# Substitutions in an antibody Fv against a HIRAN domain protein

The target was a HIRAN domain-containing protein from Hyphomicrobiales. Its site consisted mostly of loops, with exposed charges alongside small nonpolar residues.

Target sequence: MRPGRGWVVPVVGESRYQDVLQMLYRKNGGSGHDIKVSAALVPENDNAADPNAVRVEIESRGVGYLPREMALEYRAALGESSGQCSAKIVGGFELDGGSSAHFGVKLNLAWPPRMK

Starting Fv: VH: EVQLVESGGGLVQPKGSLKLSCATSGFTFSDYWMHWVRQAPGKDLEWVARIDTKSNNYATYYAASVKDRITISRDDSQSMLYLEMNSLRSEDTAMYYCVRTGLDEYDVALYFWGQGTTLTVSS VL: EIQMTQTTSSLSASLGDRVTISCRASQDIRNYLNWYQQQPDGAVKLLIYYTSKLESGVPSRFSGSGSGTDYSLTITNLEQEDIATYFCQQDKRLPLTFGGGTKLEIK

Folding the sequences together gives this model.
């Protein structure tokens, strides 16, 4: 996928994947800072929320989705094609009492989306 | 405190019509997708319908068993969810639950349930 | 439609016991599996979402596991308040579908 001007495209739906994000964060050296990883964008027609869903995967694990409006734009530009882009796992700093903050994901993706 | 209060159930003749209501409070109703789920006496829970928010153009989705007879609708200004049912059949006899999703736009889990209202379709 | 099967329709157990309730999907549902508790009076609440995530306010003696087509709910240290019917439900695709339920009784 063509890169954008930074990690500004949000991933949504991460609340279900917090354990996966924590594991990926720690596996990739996370320690109180953002972690750069590779993400896949995978059209998911069979989705209860949205038949136009675009799933975001890190290391073949679902971590969330493009926002629904951006998923439509992705589908308009790229159809059923999967893609890859640079991503950041953000958040995850330790809170008082040893728990972690909510993890998020940001994508570095040109908009409208294009293949290289 | 999230509250979902169903009303409008009762006894109805076959081929009759009824409109169920769900009054909501304790959250910003316009931000959430809403569902109806029903349960016939001694039977499984059955998903009936979903209505999305204004940002998704109030898109609606229906179970095949009720398609064309049932209309889900909402009034965001009154924080109300509705289910209008026509051409009622005996198999529509059930407890009807108003259900709200979570905050996440891709999370369609059935997080908060009302107490239910009973519809009985008699012969 | 994705069919959800709970082969055990009822269970008897003693206070303090550990029980496991099984649920099987007719196809891979990628962990899009939720568990609900229905009280005898008809009140329903979400216990577990996305296979293993515990909903706020649910006791930690409830847990969920599984993948693919096979999922389970485990309740440890059974208490009197756990008398209920437990339903699995998939939210991978519409229509949302439920298992037939497993009624738990305390002996």
């Amino acid at each position: 996928m063509r890169p954008g001007r930074g990690w500004v495209v949000p991933v949504v739906g991460e609340s279900r994947y917090q354990d996966v994000l924590q594991m990926l964060y720690r596996k990739n050296g996370g320690s109180g800072h953002d972690i750069k990883v590779s993400a896949a964008l995978v059209p998911e027609n069979d989705n209860a929320a949205d038949p136009n869903a675009v799933r975001v995967e890190i290391e073949s694990r679902g971590v969330g989705y493009l926002p629904r409006e951006m998923a439509l734009e992705y589908r308009a530009a790229l159809g059923e094609s999967s893609g890859q882009c640079s991503a950041k796992i953000v958040g995850g700093f330790e809170l008082d009492g040893g728990s972690s903050a909510h993890f998020g994901v940001k994508l570095n993706l040109a908009w409208p989306p294009r293949m290289k | 405190e999230v509250q979902l209060v169903e009303s409008g159930g009762g006894l109805v003749q076959p081929k009759g019509s009824l409109k169920l209501s769900c009054a909501t409070s304790g959250f910003t109703f316009s931000d959430y997708w809403m569902h109806w789920v029903r349960q016939a006496p001694g039977k499984d829970l059955e998903w009936v319908a979903r209505i999305d928010t204004k940002s998704n153009n109030y898109a609606t989705y229906y179970a095949a068993s009720v398609k064309d007879r049932i209309t889900i609708s909402r009034d965001d200004s009154q924080s109300m969810l509705y289910l209008e049912m026509n051409s009622l059949r005996s198999e529509d006899t059930a407890m009807y639950y108003c259900v709200r999703t979570g905050l996440d736009e891709y999370d369609v889990a059935l997080y908060f349930w009302g107490q239910g209202t009973t519809l009985t379709v008699s012969s | 439609e994705i069919q959800m099967t709970q082969t055990t329709s009822s269970l008897s157990a003693s206070l303090g016991d550990r029980v496991t309730i099984s649920c099987r999907a007719s196809q891979d549902i990628r962990n899009y599996l939720n568990w609900y508790q229905q009280q005898p009076d008809g009140a329903v609440k979400l216990l577990i979402y996305y296979t293993s995530k515990l909903e706020s306010g649910v006791p930690s003696r409830f847990s969920g596991s599984g993948s693919g087509t096979d999922y389970s709910l485990t309740i440890t240290n059974l208490e009197q308040e756990d008398i209920a019917t437990y339903f699995c439900q998939q939210d991978k695709r519409l229509p949302l579908t439920f298992g037939g339920g497993t009624k738990l009784e305390i002996k």

All structures and outcomes were predicted computationally, and binding was never measured. Binder residues carry H: (heavy chain) or L: (light chain), and target residues have no prefix. Numbering is sequential along each chain.

## Design 1: H:A109Y + L:L94K

H:A109 grazed R16, and L:L94 rested against A48. The design came out far behind the start in the prediction, with no reliable placement on the target. Added bulk or a charge beside a nonpolar alanine may have been responsible.

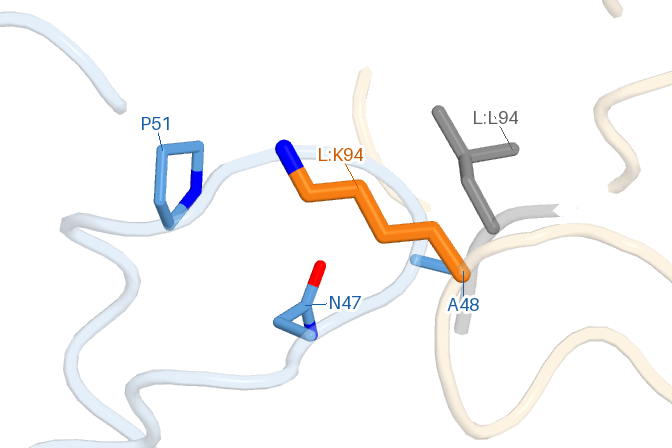
L:L94K near N47, A48 and P51, with the old side chain gray, the new one orange and target residues blue. The close-ups each come from a single predicted structure, whose polar contacts are dashed; some don't hold up in repeat predictions, and the text doesn't count them.

## Design 2: H:Y106I + L:Y49E + L:D91K

In CDR-H3, H:Y106 contacted V12, A49, A53, Y65 and R68 and hydrogen-bonded to the L66 backbone. L:D91 formed a salt bridge with R16, while framework residue L:Y49 had no stable contact. By the model, binding became far less likely, and the pose was uncertain. Isoleucine lacks tyrosine's ring and hydroxyl, and lysine probably repelled R16.

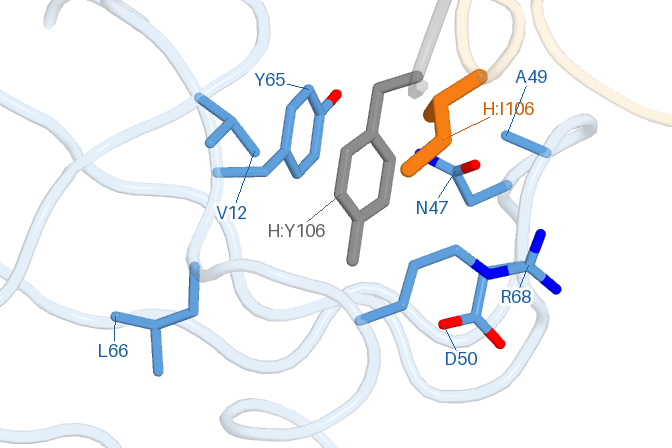
H:Y106I overlaid on the earlier pose, with V12, A49, Y65, L66 and R68.

## Design 3: L:N34H + L:D91E + L:K92H

L:N34 brushed R16, the partner of L:D91. L:K92 paired with D46 and shared a backbone hydrogen bond with A48. The prediction put this design far behind, without a dependable pose. Changes in reach and charge may have disrupted the CDR-L3 salt bridges.

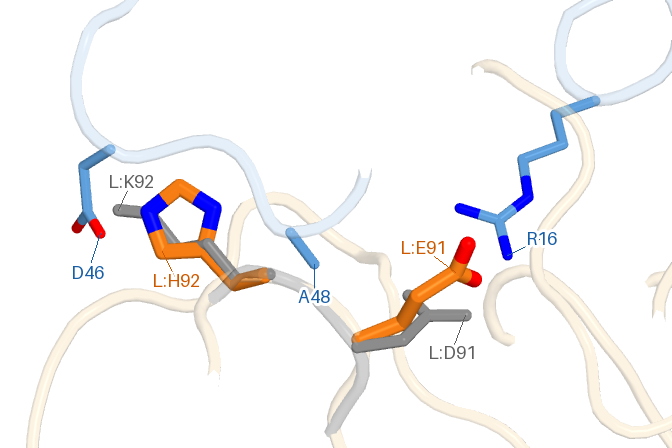
L:D91E + L:K92H overlaid on the earlier pose, with R16, D46 and A48.

## Design 4: H:D52L + H:E105D + L:K92A

H:D52 paired with R68, and H:E105 touched V12 and R68, bonding to the latter's backbone. L:K92 held D46 and A48. The model found this design far less likely to bind and could not place it reliably. Removing charged partners of both R68 and D46 was a plausible cause.

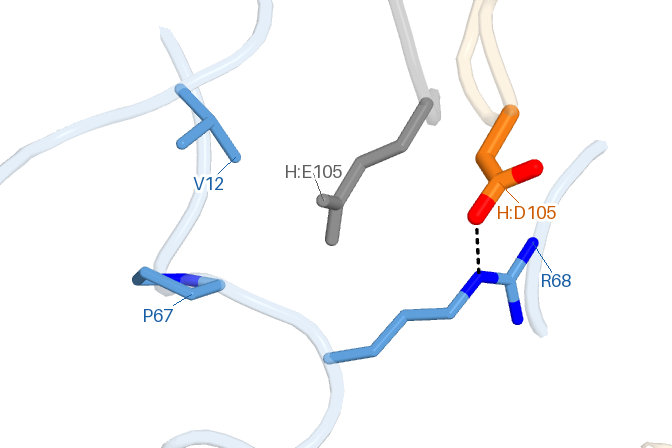
H:E105D with V12, P67 and R68.

## Design 5: H:E105D + L:R93K

H:E105 lay against V12 and R68, while L:R93 formed a salt bridge with D46. This design came out ahead in the prediction and became the running best. H:D105 stayed against V12 and now paired with the charge of R68. L:K93 touched D46 without a salt bridge, and H:D107 lost its bridge to R16. The shorter acid may have suited R68 better, although neither substitution was tested alone.

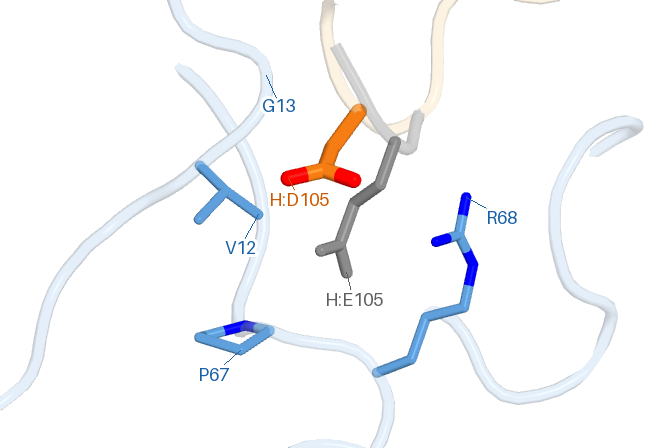
H:E105D with V12, G13, P67 and R68.

## Design 6: H:N56E + L:Y32N + L:K93R

H:N56 grazed R68, and L:K93 touched D46. L:Y32 lay against R16 and hydrogen-bonded to Y17 and Y65. Binding was more likely, by the model, and all three substitutions were carried forward. H:E56 contacted R68, L:N32 hydrogen-bonded to R16, and the restored L:R93 regained its D46 salt bridge. H:D107 paired with R16 again, and H:Y61 bonded to R68. Together, these changes probably matched the site's charges better.

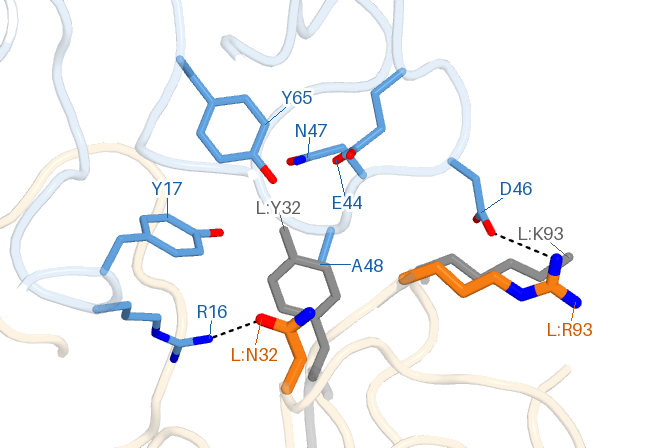
L:Y32N + L:K93R with R16, Y17, D46 and Y65.

## Design 7: H:E56D + H:D104E + L:R30D

H:E56 contacted R68, H:D104 hydrogen-bonded to S15, and L:R30 sat near the similarly charged R55. In the prediction, the design fell behind the running best. H:D56 and L:D30 formed salt bridges with R68 and R55, respectively, and H:E104 reached the G13 and E14 backbone. Repulsion from E14, plus lost hydrogen bonds from H:Y61 and L:K92, may have outweighed those gains.

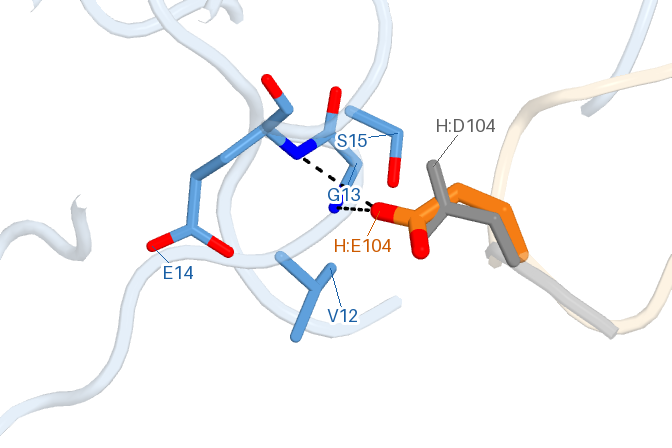
H:D104E with V12, G13, E14 and S15.

## Design 8: H:D52N + H:L103G

H:D52 paired with R68, whereas H:L103 had no lasting contact. The predicted outcome was about level, so the running best stood. Neither new residue engaged the target, but H:E56 formed a salt bridge with R68, possibly compensating for the lost acid.

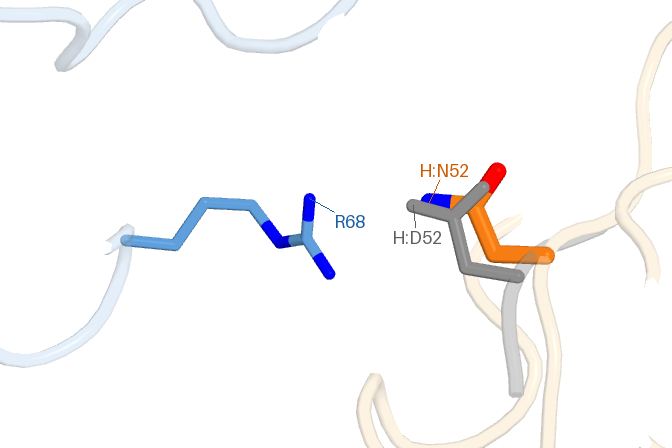
H:D52N with R68.

## Design 9: H:W33D + H:D104Y

H:W33 in CDR-H1 lay against A49 and R68, and H:D104 bonded to S15. The model judged the design less likely to bind. H:D33 paired with R68, while H:Y104 only skimmed S15. The extra salt bridge apparently could not replace the aromatic packing and the hydrogen bond.

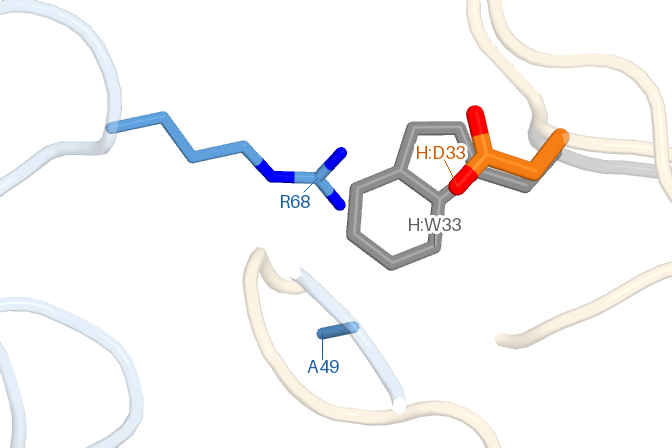
H:W33D with A49 and R68.

## Design 10: H:D107W + L:R30K

H:D107 paired with R16, and L:R30 lay near R55. The design came out behind in the prediction. H:W107 spread across G13, R16, Y17 and Y65, while L:K30 made no stable contact. Tryptophan gave up the salt bridge and may have displaced neighboring H:Y106, which lost its contacts with A53 and L66.

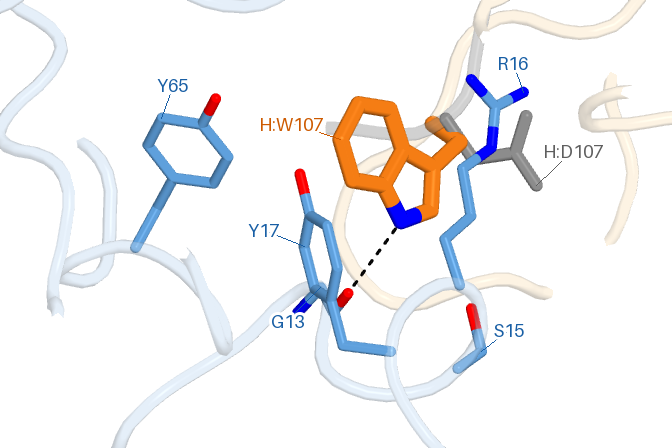
H:D107W with G13, R16, Y17 and Y65.

## Design 11: H:D52P + L:N32S + L:L94P

H:D52, L:N32 and L:L94 engaged R68, R16 and A48, respectively. By the model, the variant was much less likely to bind. L:P94 still touched A48, but H:P52 lost R68 and L:S32 scarcely reached R16. H:W33 and H:R50 also lost contacts, suggesting that proline disturbed the region around CDR-H2.

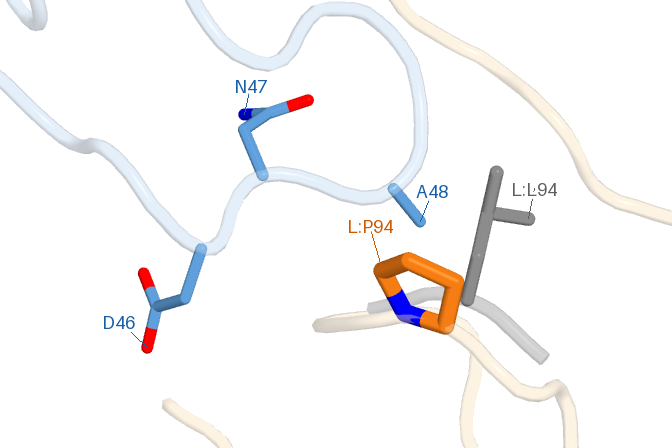
L:L94P with D46, N47 and A48.

## Design 12: H:V108W + L:L96K

H:V108 sat against A48 and A49, and L:L96 brushed A48. The prediction left this design far behind, with no trustworthy pose. The alanine patch probably had little room for tryptophan or tolerance for a buried charge.

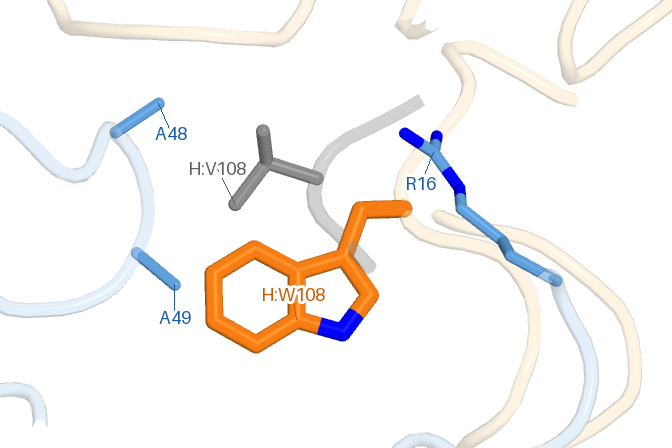
H:V108W overlaid on the earlier pose, with R16, A48 and A49.

## Design 13: H:K54F + H:L103G + L:Y49I

None of the replaced residues contacted the target consistently. The design moved ahead in the prediction and became the running best. L:I49 now lay against R16, while H:F54 and H:G103 made no stable contact. H:D104 gained hydrogen bonds to the E14 and S15 backbone, although H:D52 and H:Y61 lost their bonds to R68. Glycine may have let CDR-H3 settle, but it brought no net gain in design 8, so the credit could not be assigned.

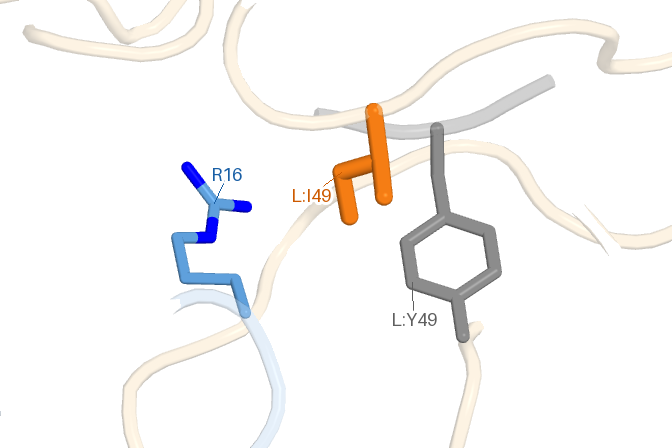
L:Y49I with R16.

## Design 14: H:Y111E + L:N32K + L:K92A

H:Y111 had no regular partner, L:N32 bonded to R16, and L:K92 held D46 and A48. Modelled binding was far less likely than for the running best. L:K32 switched to E44 and Y65, L:A92 kept only the A48 backbone bond, and H:E111 remained unengaged. Losing the R16 bond, the D46 bridge and the backbone bonds of H:D104 probably contributed.

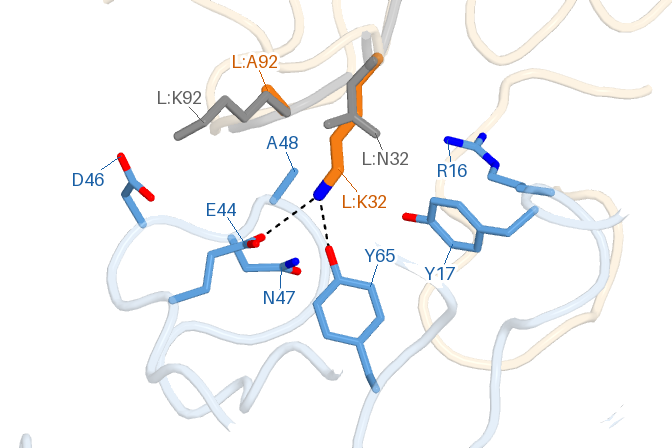
L:N32K + L:K92A with R16, E44, D46, A48 and Y65.

## Design 15: H:R50I + L:K92F

H:R50 hydrogen-bonded to the A48 and A49 backbone, and L:K92 gripped the same loop at D46 and A48. This pair finished behind in the prediction. H:I50 lost contact, and L:F92 only grazed the loop. Nonpolar side chains seemed unable to replace those polar bonds, even though H:D52 and H:E56 gained salt bridges to R68.

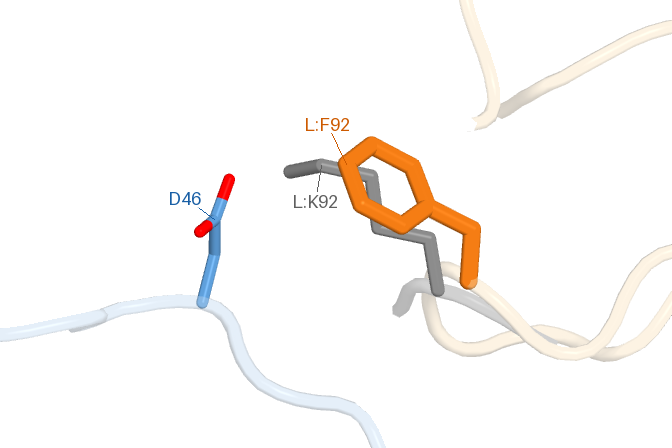
L:K92F with D46.

## Design 16: H:A109D + L:Y50T + L:R93N

H:A109 skimmed R16, L:Y50 covered R16 and Y17, and L:R93 touched D46. The model placed the design far behind. H:D109 paired with R16 and L:N93 still touched D46, but L:T50 lost Y17 and H:D104 lost its backbone bonds. Those losses likely outweighed the added salt bridge.

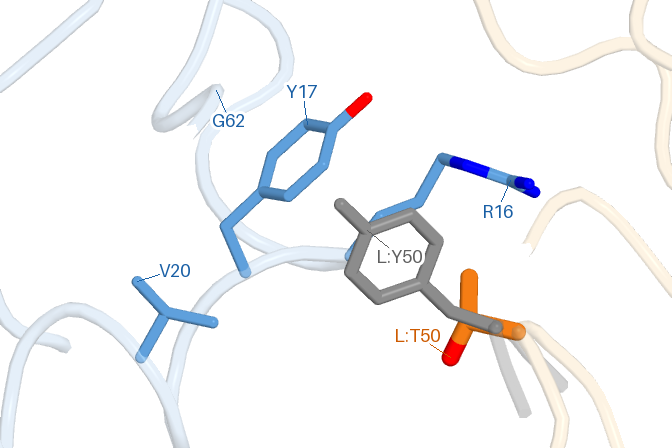
L:Y50T with R16, Y17, V20 and G62.

## Combined substitutions and interface preferences

Design 13 was the overall best, far ahead of the start in the prediction and with a confidently modelled interface. It carried H:K54F + H:N56E + H:L103G + H:E105D + L:Y32N + L:Y49I.

Final Fv: VH: EVQLVESGGGLVQPKGSLKLSCATSGFTFSDYWMHWVRQAPGKDLEWVARIDTFSENYATYYAASVKDRITISRDDSQSMLYLEMNSLRSEDTAMYYCVRTGGDDYDVALYFWGQGTTLTVSS VL: EIQMTQTTSSLSASLGDRVTISCRASQDIRNNLNWYQQQPDGAVKLLIIYTSKLESGVPSRFSGSGSGTDYSLTITNLEQEDIATYFCQQDKRLPLTFGGGTKLEIK

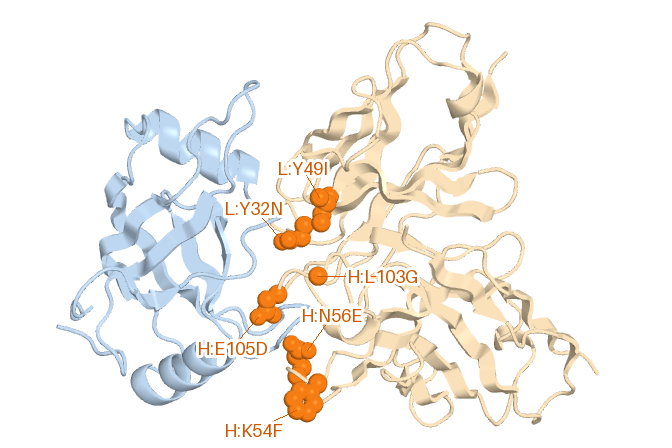
The final complex, with the target pale blue, the binder pale orange and side chains differing from the start as orange spheres.

Because substitutions came in groups, preferences at single positions remained inferences. The predictions favored an aromatic H:Y106 among short acids: H:D104 for the E14–S15 backbone, H:D105 for R68 and H:D107 for R16. Around R16, they also favored acidic L:D91, polar L:N32 and packing from L:I49 and L:Y50. The D46–A49 loop was best served by basic H:R50 and L:K92, with nonpolar H:W33, H:V108 and L:L94 covering its alanines.

The predictions disfavored designs that added bulk at H:107–109, placed charges against the alanines, or removed the rings of H:W33, H:Y106 or L:Y50. New salt bridges often failed to compensate when established packing or backbone hydrogen bonds were lost.